User: The target is a DUF4406 domain-containing protein, possibly just one domain of it: MKIYISGKISGTDLTETRKRFAAVAKVMKRLGVEPVNPLENGLSEHDSWEAHMLKDIADLLQCKAIYMLQGWQESKGARIEYYIATKKRMPIMYEVEQAMISENE

The starting binder is a nanobody: EVQLVESGGGLVQAGGSLRLFCAASGFTISLYSMAWLRQAPGKRREWVALIDRGGRTAYADSVKDRFTISRDNAKNTVSLQMNSLKPEDTAIYFCARILTGAYPLWGQGTQVTVSS

Modelled complex:
């Protein structure tokens, strides 16, 4: 079972963000899940935002579920991924349990 | 005290059916994503079924169309209907609550043995 890890990447301390995604991926592997980590997809900080989003969406569409990291609401990319998961009726999991997101947010 | 207790395991012939149950206490399952995992001796743990708070489900390809996860928020239970069972489905089955930042909470498991 592939699960996509979604969260804020742009505008963050990339060293710390890589650690956060890797730690979640490590836990997922111990649980018998195949984590899909967008920071390990072969693209770099030198690739455009659009190139990242295209690859990320393609990878997301191969997953069974999405896992939303804390602070995902502040990320345009993660919000797009969330919307796609909602429309595809994918299970959505949260690193931090939160109230349902209203359309007025 | 927070716990999950699995039940309904047993011995069944290949092609048979079995229904597993998971009773939660000390918390309300309605607020969480829940899952069934399994582990056979000498093998890695695998996720077989997942259900989110909104009732969306996902299944491992090995069990898709044979297993059905469901939740009963009123009874605070999760269940797994297992049809067309195969010897490869033999494992200890665990119910799990998905947690933030930590290991999921899971129970002691229930043994399912499928004979050929």
């Amino acid at each position: 079972m592939k699960i996509y890890i979604s969260g804020k990447i742009s505008g963050t301390d990339l060293t710390e963000t890589r650690k956060r995604f890797a730690a979640v991926a490590k836990v997922m592997k111990r649980l018998g899940v195949e984590p899909v980590n967008p920071l390990e997809n072969g693209l770099s900080e030198h690739d455009s935002w659009e190139a990242h989003m295209l690859k990320d969406i393609a990878d997301l569409l191969q997953c069974k579920a999405i896992y939303m990291l804390q602070g995902w609401q502040e990320s345009k990319g993660a919000r797009i991924e969330y919307y796609i998961a909602t429309k595809k009726r994918m299970p959505i999991m949260y690193e931090v349990e939160q109230a349902m997101i209203s359309e007025n947010e | 005290e927070v716990q999950l207790v699995e039940s309904g395991g047993g011995l069944v012939q290949a092609g048979g059916s079995l229904r597993l149950f998971c009773a939660a206490s000390g918390f309300t399952i309605s607020l969480y994503s829940m899952a069934w995992l399994r582990q056979a001796p000498g093998k890695r743990r695998e996720w077989v079924a997942l259900i989110d708070r909104g009732g969306r489900t996902a299944y491992a390809d090995s069990v898709k169309d044979r297993f059905t996860i469901s939740r009963d928020n009123a009874k605070n239970t999760v269940s797994l209907q297992m049809n067309s069972l195969k010897p490869e489905d033999t494992a200890i089955y665990f119910c799990a609550r998905i947690l933030t930042g930590a290991y999921p909470l899971w129970g002691q498991g229930t043994q399912v043995t499928v004979s050929s």

Where do they meet?

Advisor: The binder's CDR2 lies against target residues Arg89 to Met93, with binder Asp52 hydrogen-bonding to the Ile92 backbone. Framework Trp47 and CDR3 Pro104 meet the target's helical Leu31, and binder Asp61 forms a salt bridge with target Lys64. Numbering is sequential along each chain, not by an antibody scheme. All structures and effects here are computed predictions of the interface, not measurements. Each variant is compared with the parent, the best design up to that point.

User: Suppose Leu50Phe is introduced. What happens to binding?

Advisor: It is predicted to weaken. In CDR2, Leu50 rests against target Pro91 and Met93. Phenylalanine keeps both and reaches Ala65, so the contacts don't explain the loss; a rigid ring may simply fit less comfortably.

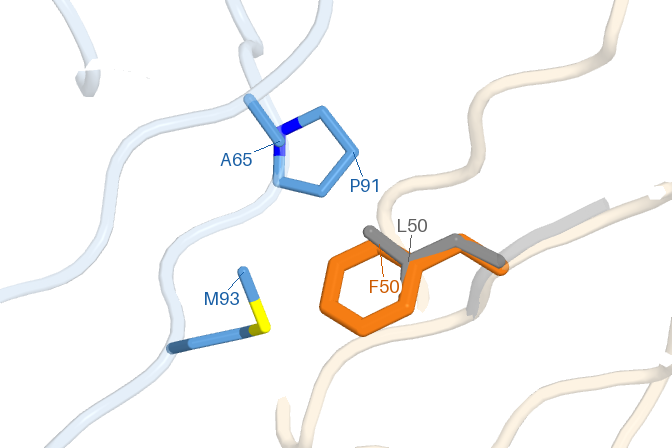
Leu50Phe beside target Ala65, Pro91 and Met93, with the old side chain gray, the new one orange and target residues blue. Each close-up shows one of several predicted models, with close polar atoms joined by dashes; the text counts only contacts that most of the models share.

User: Is Tyr59Phe + Ala102Leu + Pro104Leu likely to hurt the interaction?

Advisor: No, it should help, and this variant becomes the parent. In CDR3, Ala102 has no stable contact, whereas leucine reaches target Val27, Met28 and Tyr67. Leu104 keeps proline's contact with target Leu31, and position 59 only grazes the target either way. Covering that hydrophobic patch plausibly helps, though no substitution is isolated.

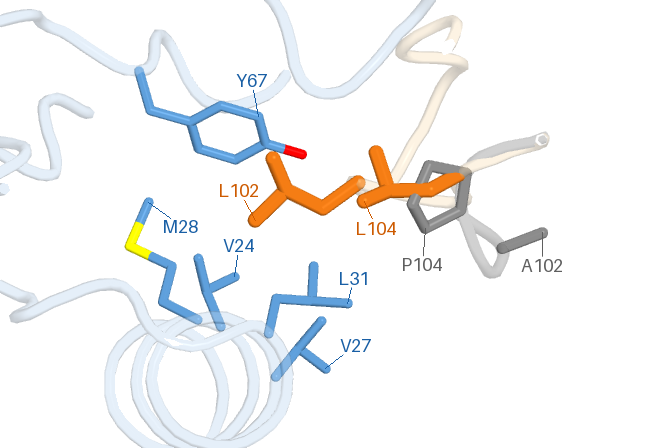
Ala102Leu and Pro104Leu near target Val27, Met28, Leu31 and Tyr67, with the old binder laid onto the new pose.

User: If we make Leu50Phe + Thr57Tyr + Gly101Ile, do we lose affinity?

Advisor: Yes, predicted affinity falls sharply. Ile101 reaches target Met28, Leu31 and Tyr67, but binder Leu102 loses Met28 and Tyr67, and Trp47 loses its hydrogen bond to the Leu31 backbone. The CDR3 neighbors may compete for one patch. Tyr57 remains peripheral, and Phe50 is already unfavorable alone.

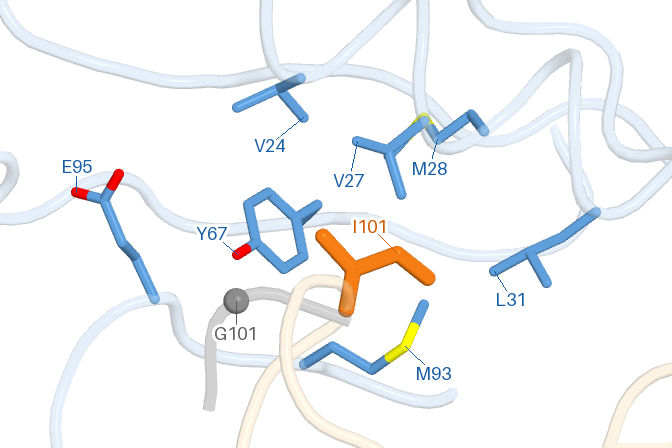
Gly101Ile among target Met28, Leu31 and Tyr67.

User: Is binding worse or better with Asp52Asn + Ala58Val + Thr100Ser?

Advisor: Much worse, by prediction, and no reliable binding arrangement emerges. In the parent, Asp52 bonds to the target's Ile92 backbone, Ala58 sits against Lys64 and Pro91, and Thr100 meets Glu95. Asparagine may accept that hydrogen bond less well, but the cause is unresolved.

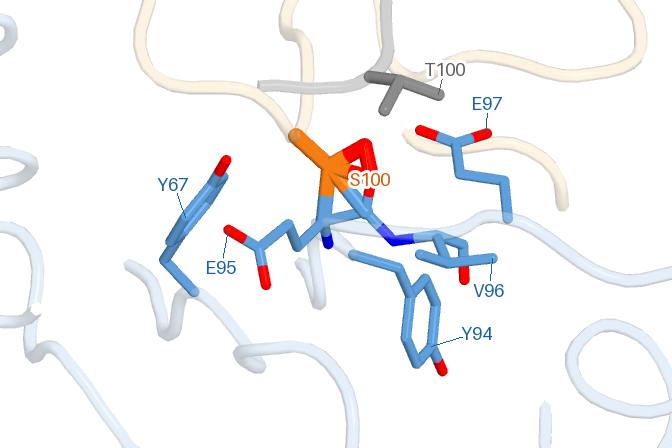
Thr100Ser near target Tyr94, Glu95, Val96 and Glu97.

User: Is Arg53Asn + Thr57Ala + Leu102Pro worth pursuing?

Advisor: No, it is expected to bind worse. Pro102 keeps target Val27 but gives up Met28 and Tyr67, while positions 53 and 57 lose only glancing contacts. Uncovering the hydrophobic patch seems the likeliest cost, even though binder Trp47 gains target Ile3 and Met93.

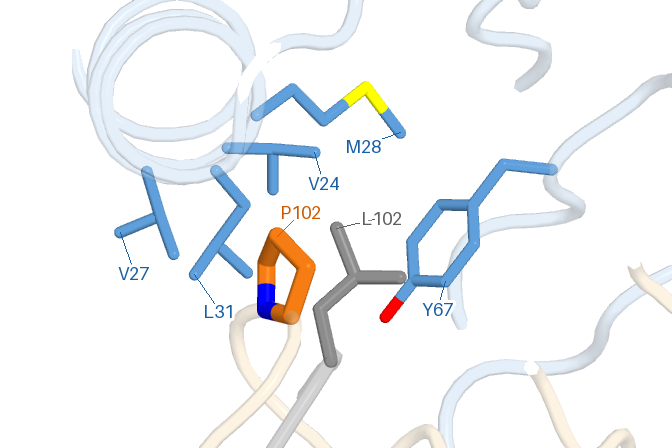
Leu102Pro near target Val27, Met28 and Tyr67.

User: Can Leu50Ile + Thr100Asn be regarded as beneficial?

Advisor: No, it is predicted to be inconsequential, so the parent stays. Ile50 keeps target Pro91 and trades Met93 for Met1. Asn100 extends beyond Glu95 to Val96 and Glu97, hydrogen-bonding to the latter's backbone. Either both are tolerated or their effects cancel.

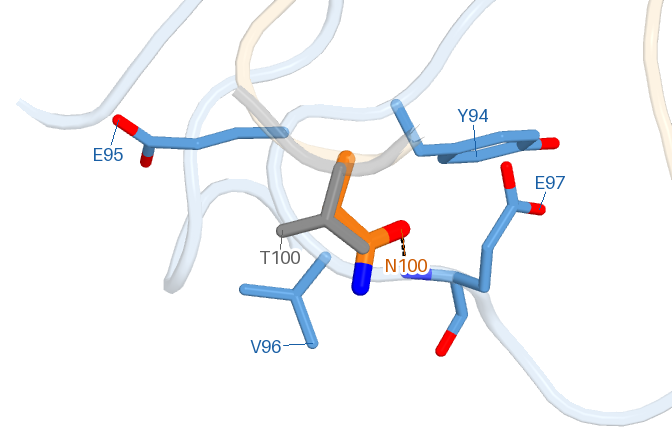
Thr100Asn beside target Glu95, Val96 and Glu97.

User: Suppose we introduce Thr57Leu + Ala58Trp. What happens?

Advisor: Binding probably weakens. Leu57 stays marginal, while Trp58 keeps target Lys64 and exchanges Pro91 for Met1. The salt bridge from binder Asp61 to Lys64 disappears, as does Trp47's packing against target Leu31, suggesting that the large ring disturbs its neighbors.

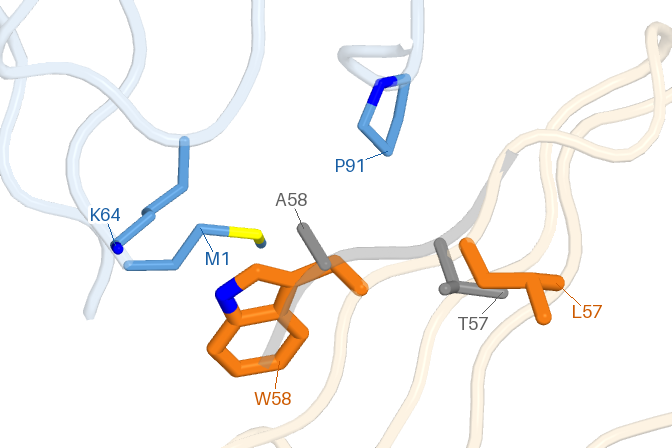
Thr57Leu and Ala58Trp near target Met1, Lys64 and Pro91.

User: Would Ser33Arg + Asp52Gly + Leu104Val hurt the interaction?

Advisor: Yes, it likely hurts badly, and the model cannot place the binder with confidence. Glycine removes the side chain that bonds to target Ile92, and valine shortens the one against Leu31. Arginine puts bulk and charge where CDR1 Ser33 just brushes Ile92 and Met93. Any of these could contribute.

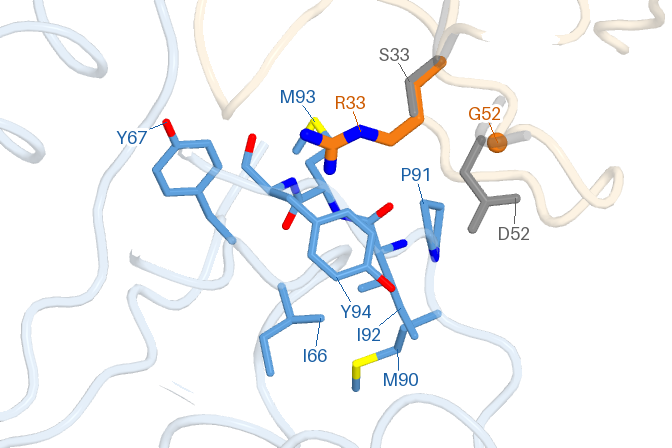
Ser33Arg and Asp52Gly near target Pro91, Ile92 and Met93, with the variant laid onto the parent's pose.

User: With Ser33Glu + Leu50Asn + Arg53Phe, do we lose affinity?

Advisor: Yes, the predicted loss is large, with no trustworthy structure to inspect. Asn50 and Glu33 would bring polar groups toward the target's hydrophobic Met93, a plausible mismatch. Phe53 replaces an arginine that only skims target Gln98.

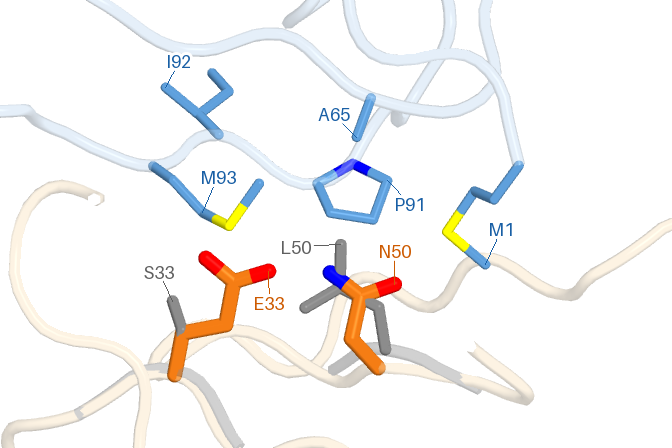
Leu50Asn and Ser33Glu near target Pro91, Ile92 and Met93, with the variant laid onto the parent's pose.

User: Is binding worse or better with Thr57Ile?

Advisor: Better, according to the prediction, and it becomes the parent. Like threonine, this CDR2 isoleucine only grazes target Arg89 and Pro91, although binder Thr100 gains contact with Glu97. The local contacts don't explain the gain. Isoleucine retains threonine's beta-branching without the hydroxyl, which may suit the local structure.

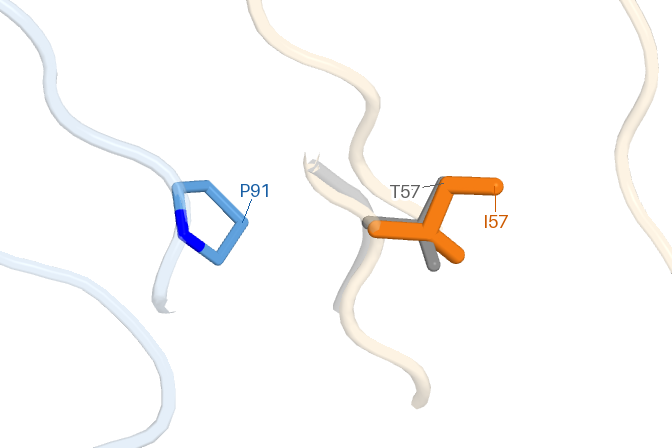
Thr57Ile beside target Pro91.

User: Is Ser33Tyr + Leu50Phe worth pursuing?

Advisor: No, modelled binding is far worse. Tyr33 presses against target Ile92 and Met93 and bonds to the Ile92 backbone. However, position 50 loses target Met1, binder Ile98 loses Met93, and Trp47 loses its packing against Leu31. The added rings may crowd this surface.

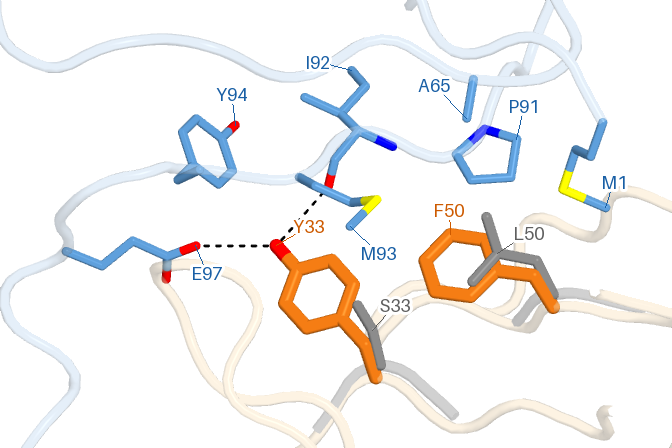
Ser33Tyr and Leu50Phe around target Met1, Pro91, Ile92 and Met93.

User: Can Asp52Val + Ala58Trp be considered beneficial?

Advisor: No, it is predicted to be strongly detrimental. Val52 still touches target Pro91 but cannot hydrogen-bond to Ile92. Trp58 again swaps Pro91 for Met1, and the salt bridge to Lys64 again breaks. The binder shifts, its Arg56 leaving Ile92 and its Ile98 leaving Met93. Those polar links may help hold it in register.

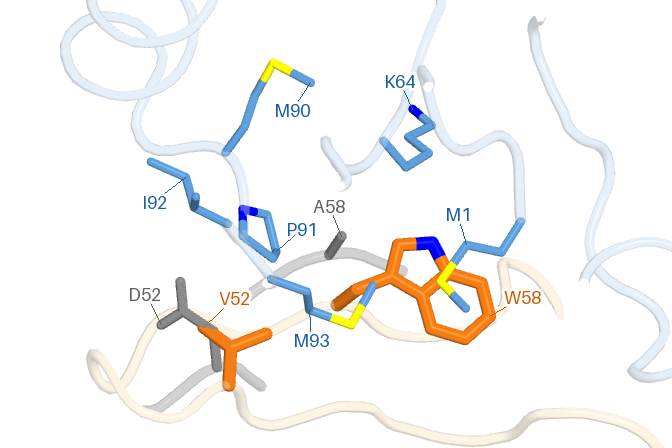
Asp52Val and Ala58Trp near target Met1, Lys64, Pro91 and Ile92.

User: Suppose Leu50Glu + Arg53Tyr + Arg56Lys goes in. What happens?

Advisor: Binding would probably weaken greatly; the predicted placement is unreliable. Glu50 would put a charge against target Met1, Pro91 and Met93. Tyrosine cannot keep the salt bridge that Arg53 makes with target Glu97 in this parent, and lysine replaces an arginine lying along Arg89 to Ile92. Their effects cannot be separated.

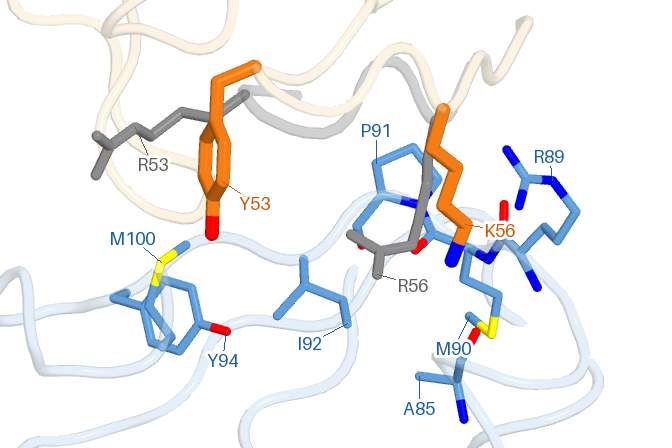
Arg53Tyr and Arg56Lys near target Arg89, Pro91, Ile92 and Met100, with the variant laid onto the parent's pose.

User: Is Arg56Lys + Ile57Thr likely to hurt?

Advisor: Yes, considerably, the prediction says. Lys56 keeps target Arg89, Met90 and Pro91 but loses Ile92. Thr57 undoes a favorable substitution, and binder Thr100 loses Glu97. Arginine's broad, flat tip may cover this stretch better, but the reversal probably shares the blame.

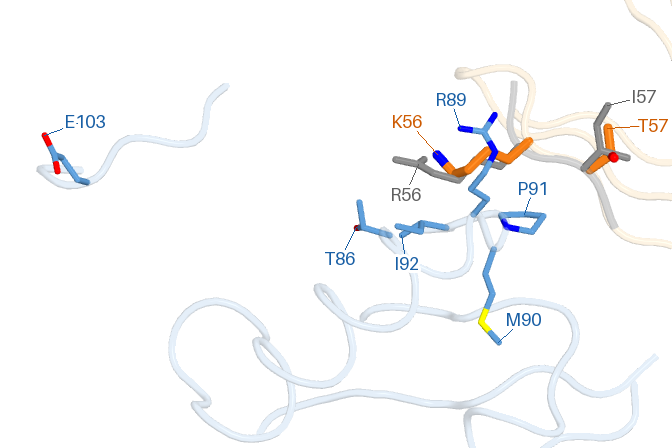
Arg56Lys and Ile57Thr near target Arg89, Met90, Pro91 and Ile92.

User: If we make Leu104Asp, do we lose affinity?

Advisor: Yes, computed affinity drops steeply. Leu104 rests against target Leu31, whereas aspartate makes no lasting contact, and binder Trp47's new contact with Ile3 doesn't compensate. This lone substitution suggests that the helix needs a nonpolar partner here.

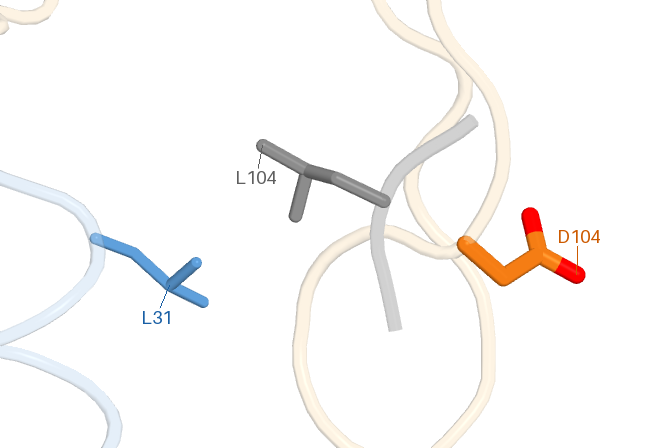
Leu104Asp beside target Leu31.

User: Is binding worse or better with Arg53Lys + Thr100Glu + Gly101Ser?

Advisor: Neither; it is predicted to stay about the same, and the parent is kept. Lys53 loses the salt bridge with target Glu97 and the contact with target Met100. Binder Glu100 keeps Val96 but drops Glu97, and Ser101 preserves glycine's backbone hydrogen bond to Glu95. That salt bridge therefore looks dispensable.

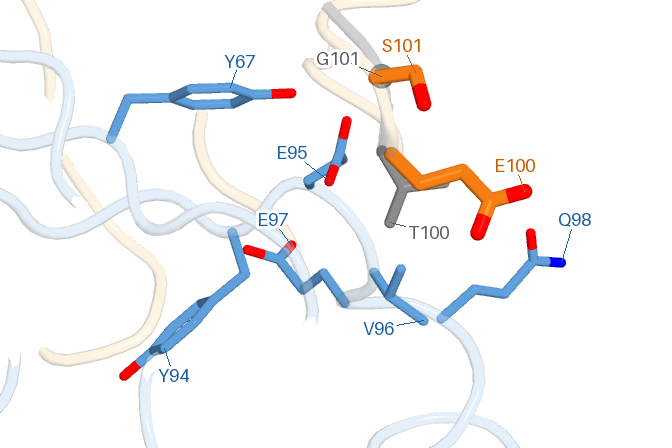
Thr100Glu and Gly101Ser near target Glu95, Val96 and Glu97.

User: Is Phe59Tyr + Thr100Pro worth pursuing?

Advisor: Yes, it is expected to bind better and becomes the parent. The restored Tyr59 only brushes target Met1 and Lys64, as phenylalanine does. Pro100 keeps Val96 and releases Glu97, while binder Gly101 adds a backbone hydrogen bond to Tyr94. Proline may stiffen CDR3 in a shape that pairs with this strand, though it isn't tested alone.

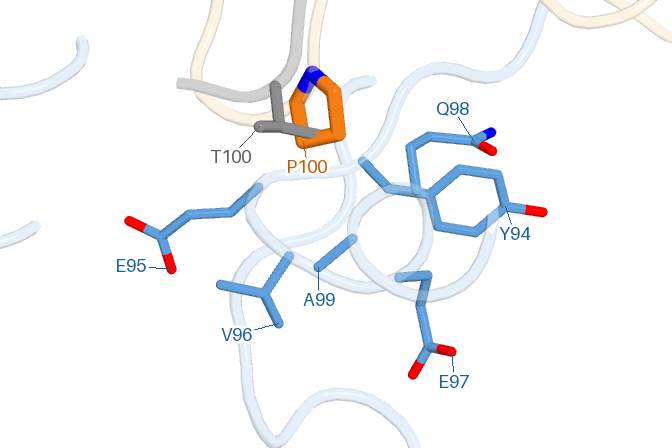
Thr100Pro beside target Tyr94, Glu95, Val96 and Glu97.

User: Can Ser33Asp + Ile57Thr + Pro100Gln be regarded as beneficial?

Advisor: No, it is predicted to be detrimental, so the parent stands. Gln100 gives up target Val96 for fleeting contacts, and Thr57 reverses an earlier gain. Asp33 moves against target Met93, which binder Ile98 loses. A new hydrogen bond from binder Arg56 to the Met90 backbone doesn't make up the difference.

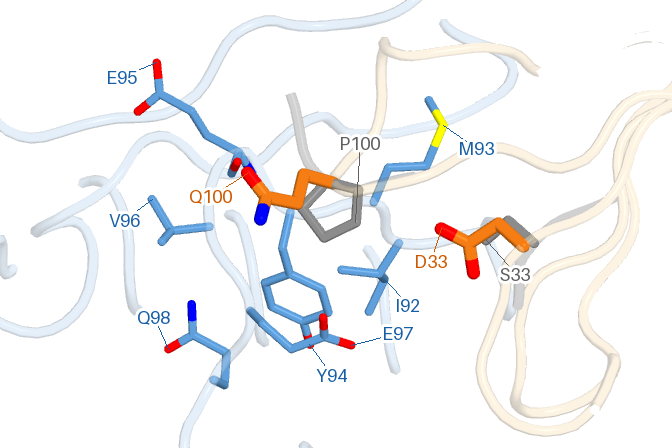
Ser33Asp and Pro100Gln near target Met93, Glu95, Val96 and Glu97.

User: Which design is best overall, and what does this target want?

Advisor: The best carries Thr57Ile + Thr100Pro + Ala102Leu + Pro104Leu and is predicted to bind far better than the start, with a confidently modelled interface: EVQLVESGGGLVQAGGSLRLFCAASGFTISLYSMAWLRQAPGKRREWVALIDRGGRIAYADSVKDRFTISRDNAKNTVSLQMNSLKPEDTAIYFCARILPGLYLLWGQGTQVTVSS

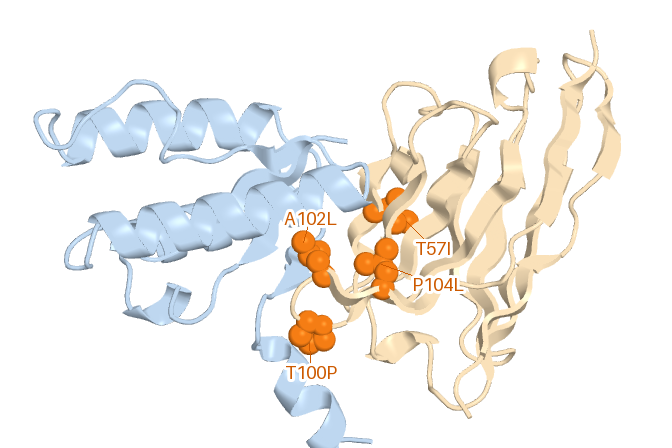
The whole final complex, with the target pale blue, the binder pale orange and side chains that differ from the start as orange spheres.

The predictions favor hydrophobic coverage of the target's helix and neighboring strands: binder Leu102 against Met28, Tyr67 and Met93, Leu104 and Trp47 against Leu31, and Ile98 against Met93. They favor an aliphatic residue at binder position 50, over Pro91, and isoleucine at 57. Pro100 followed by a small residue suits backbone pairing with target Tyr94 and Glu95.

They also favor keeping binder Asp52 for the Ile92 backbone, Arg56 along Arg89 to Pro91, and a small Ala58 beside Asp61's salt bridge to Lys64, although that evidence comes from combined substitutions. Positions 53 and 59 appear more forgiving.

The clearest things to avoid are phenylalanine at 50 and aspartate at 104. Less certainly, the predictions disfavor polar residues at 50, proline at 102, and bulk at 33, 58 or 101, where new contacts tend to come at the expense of existing ones.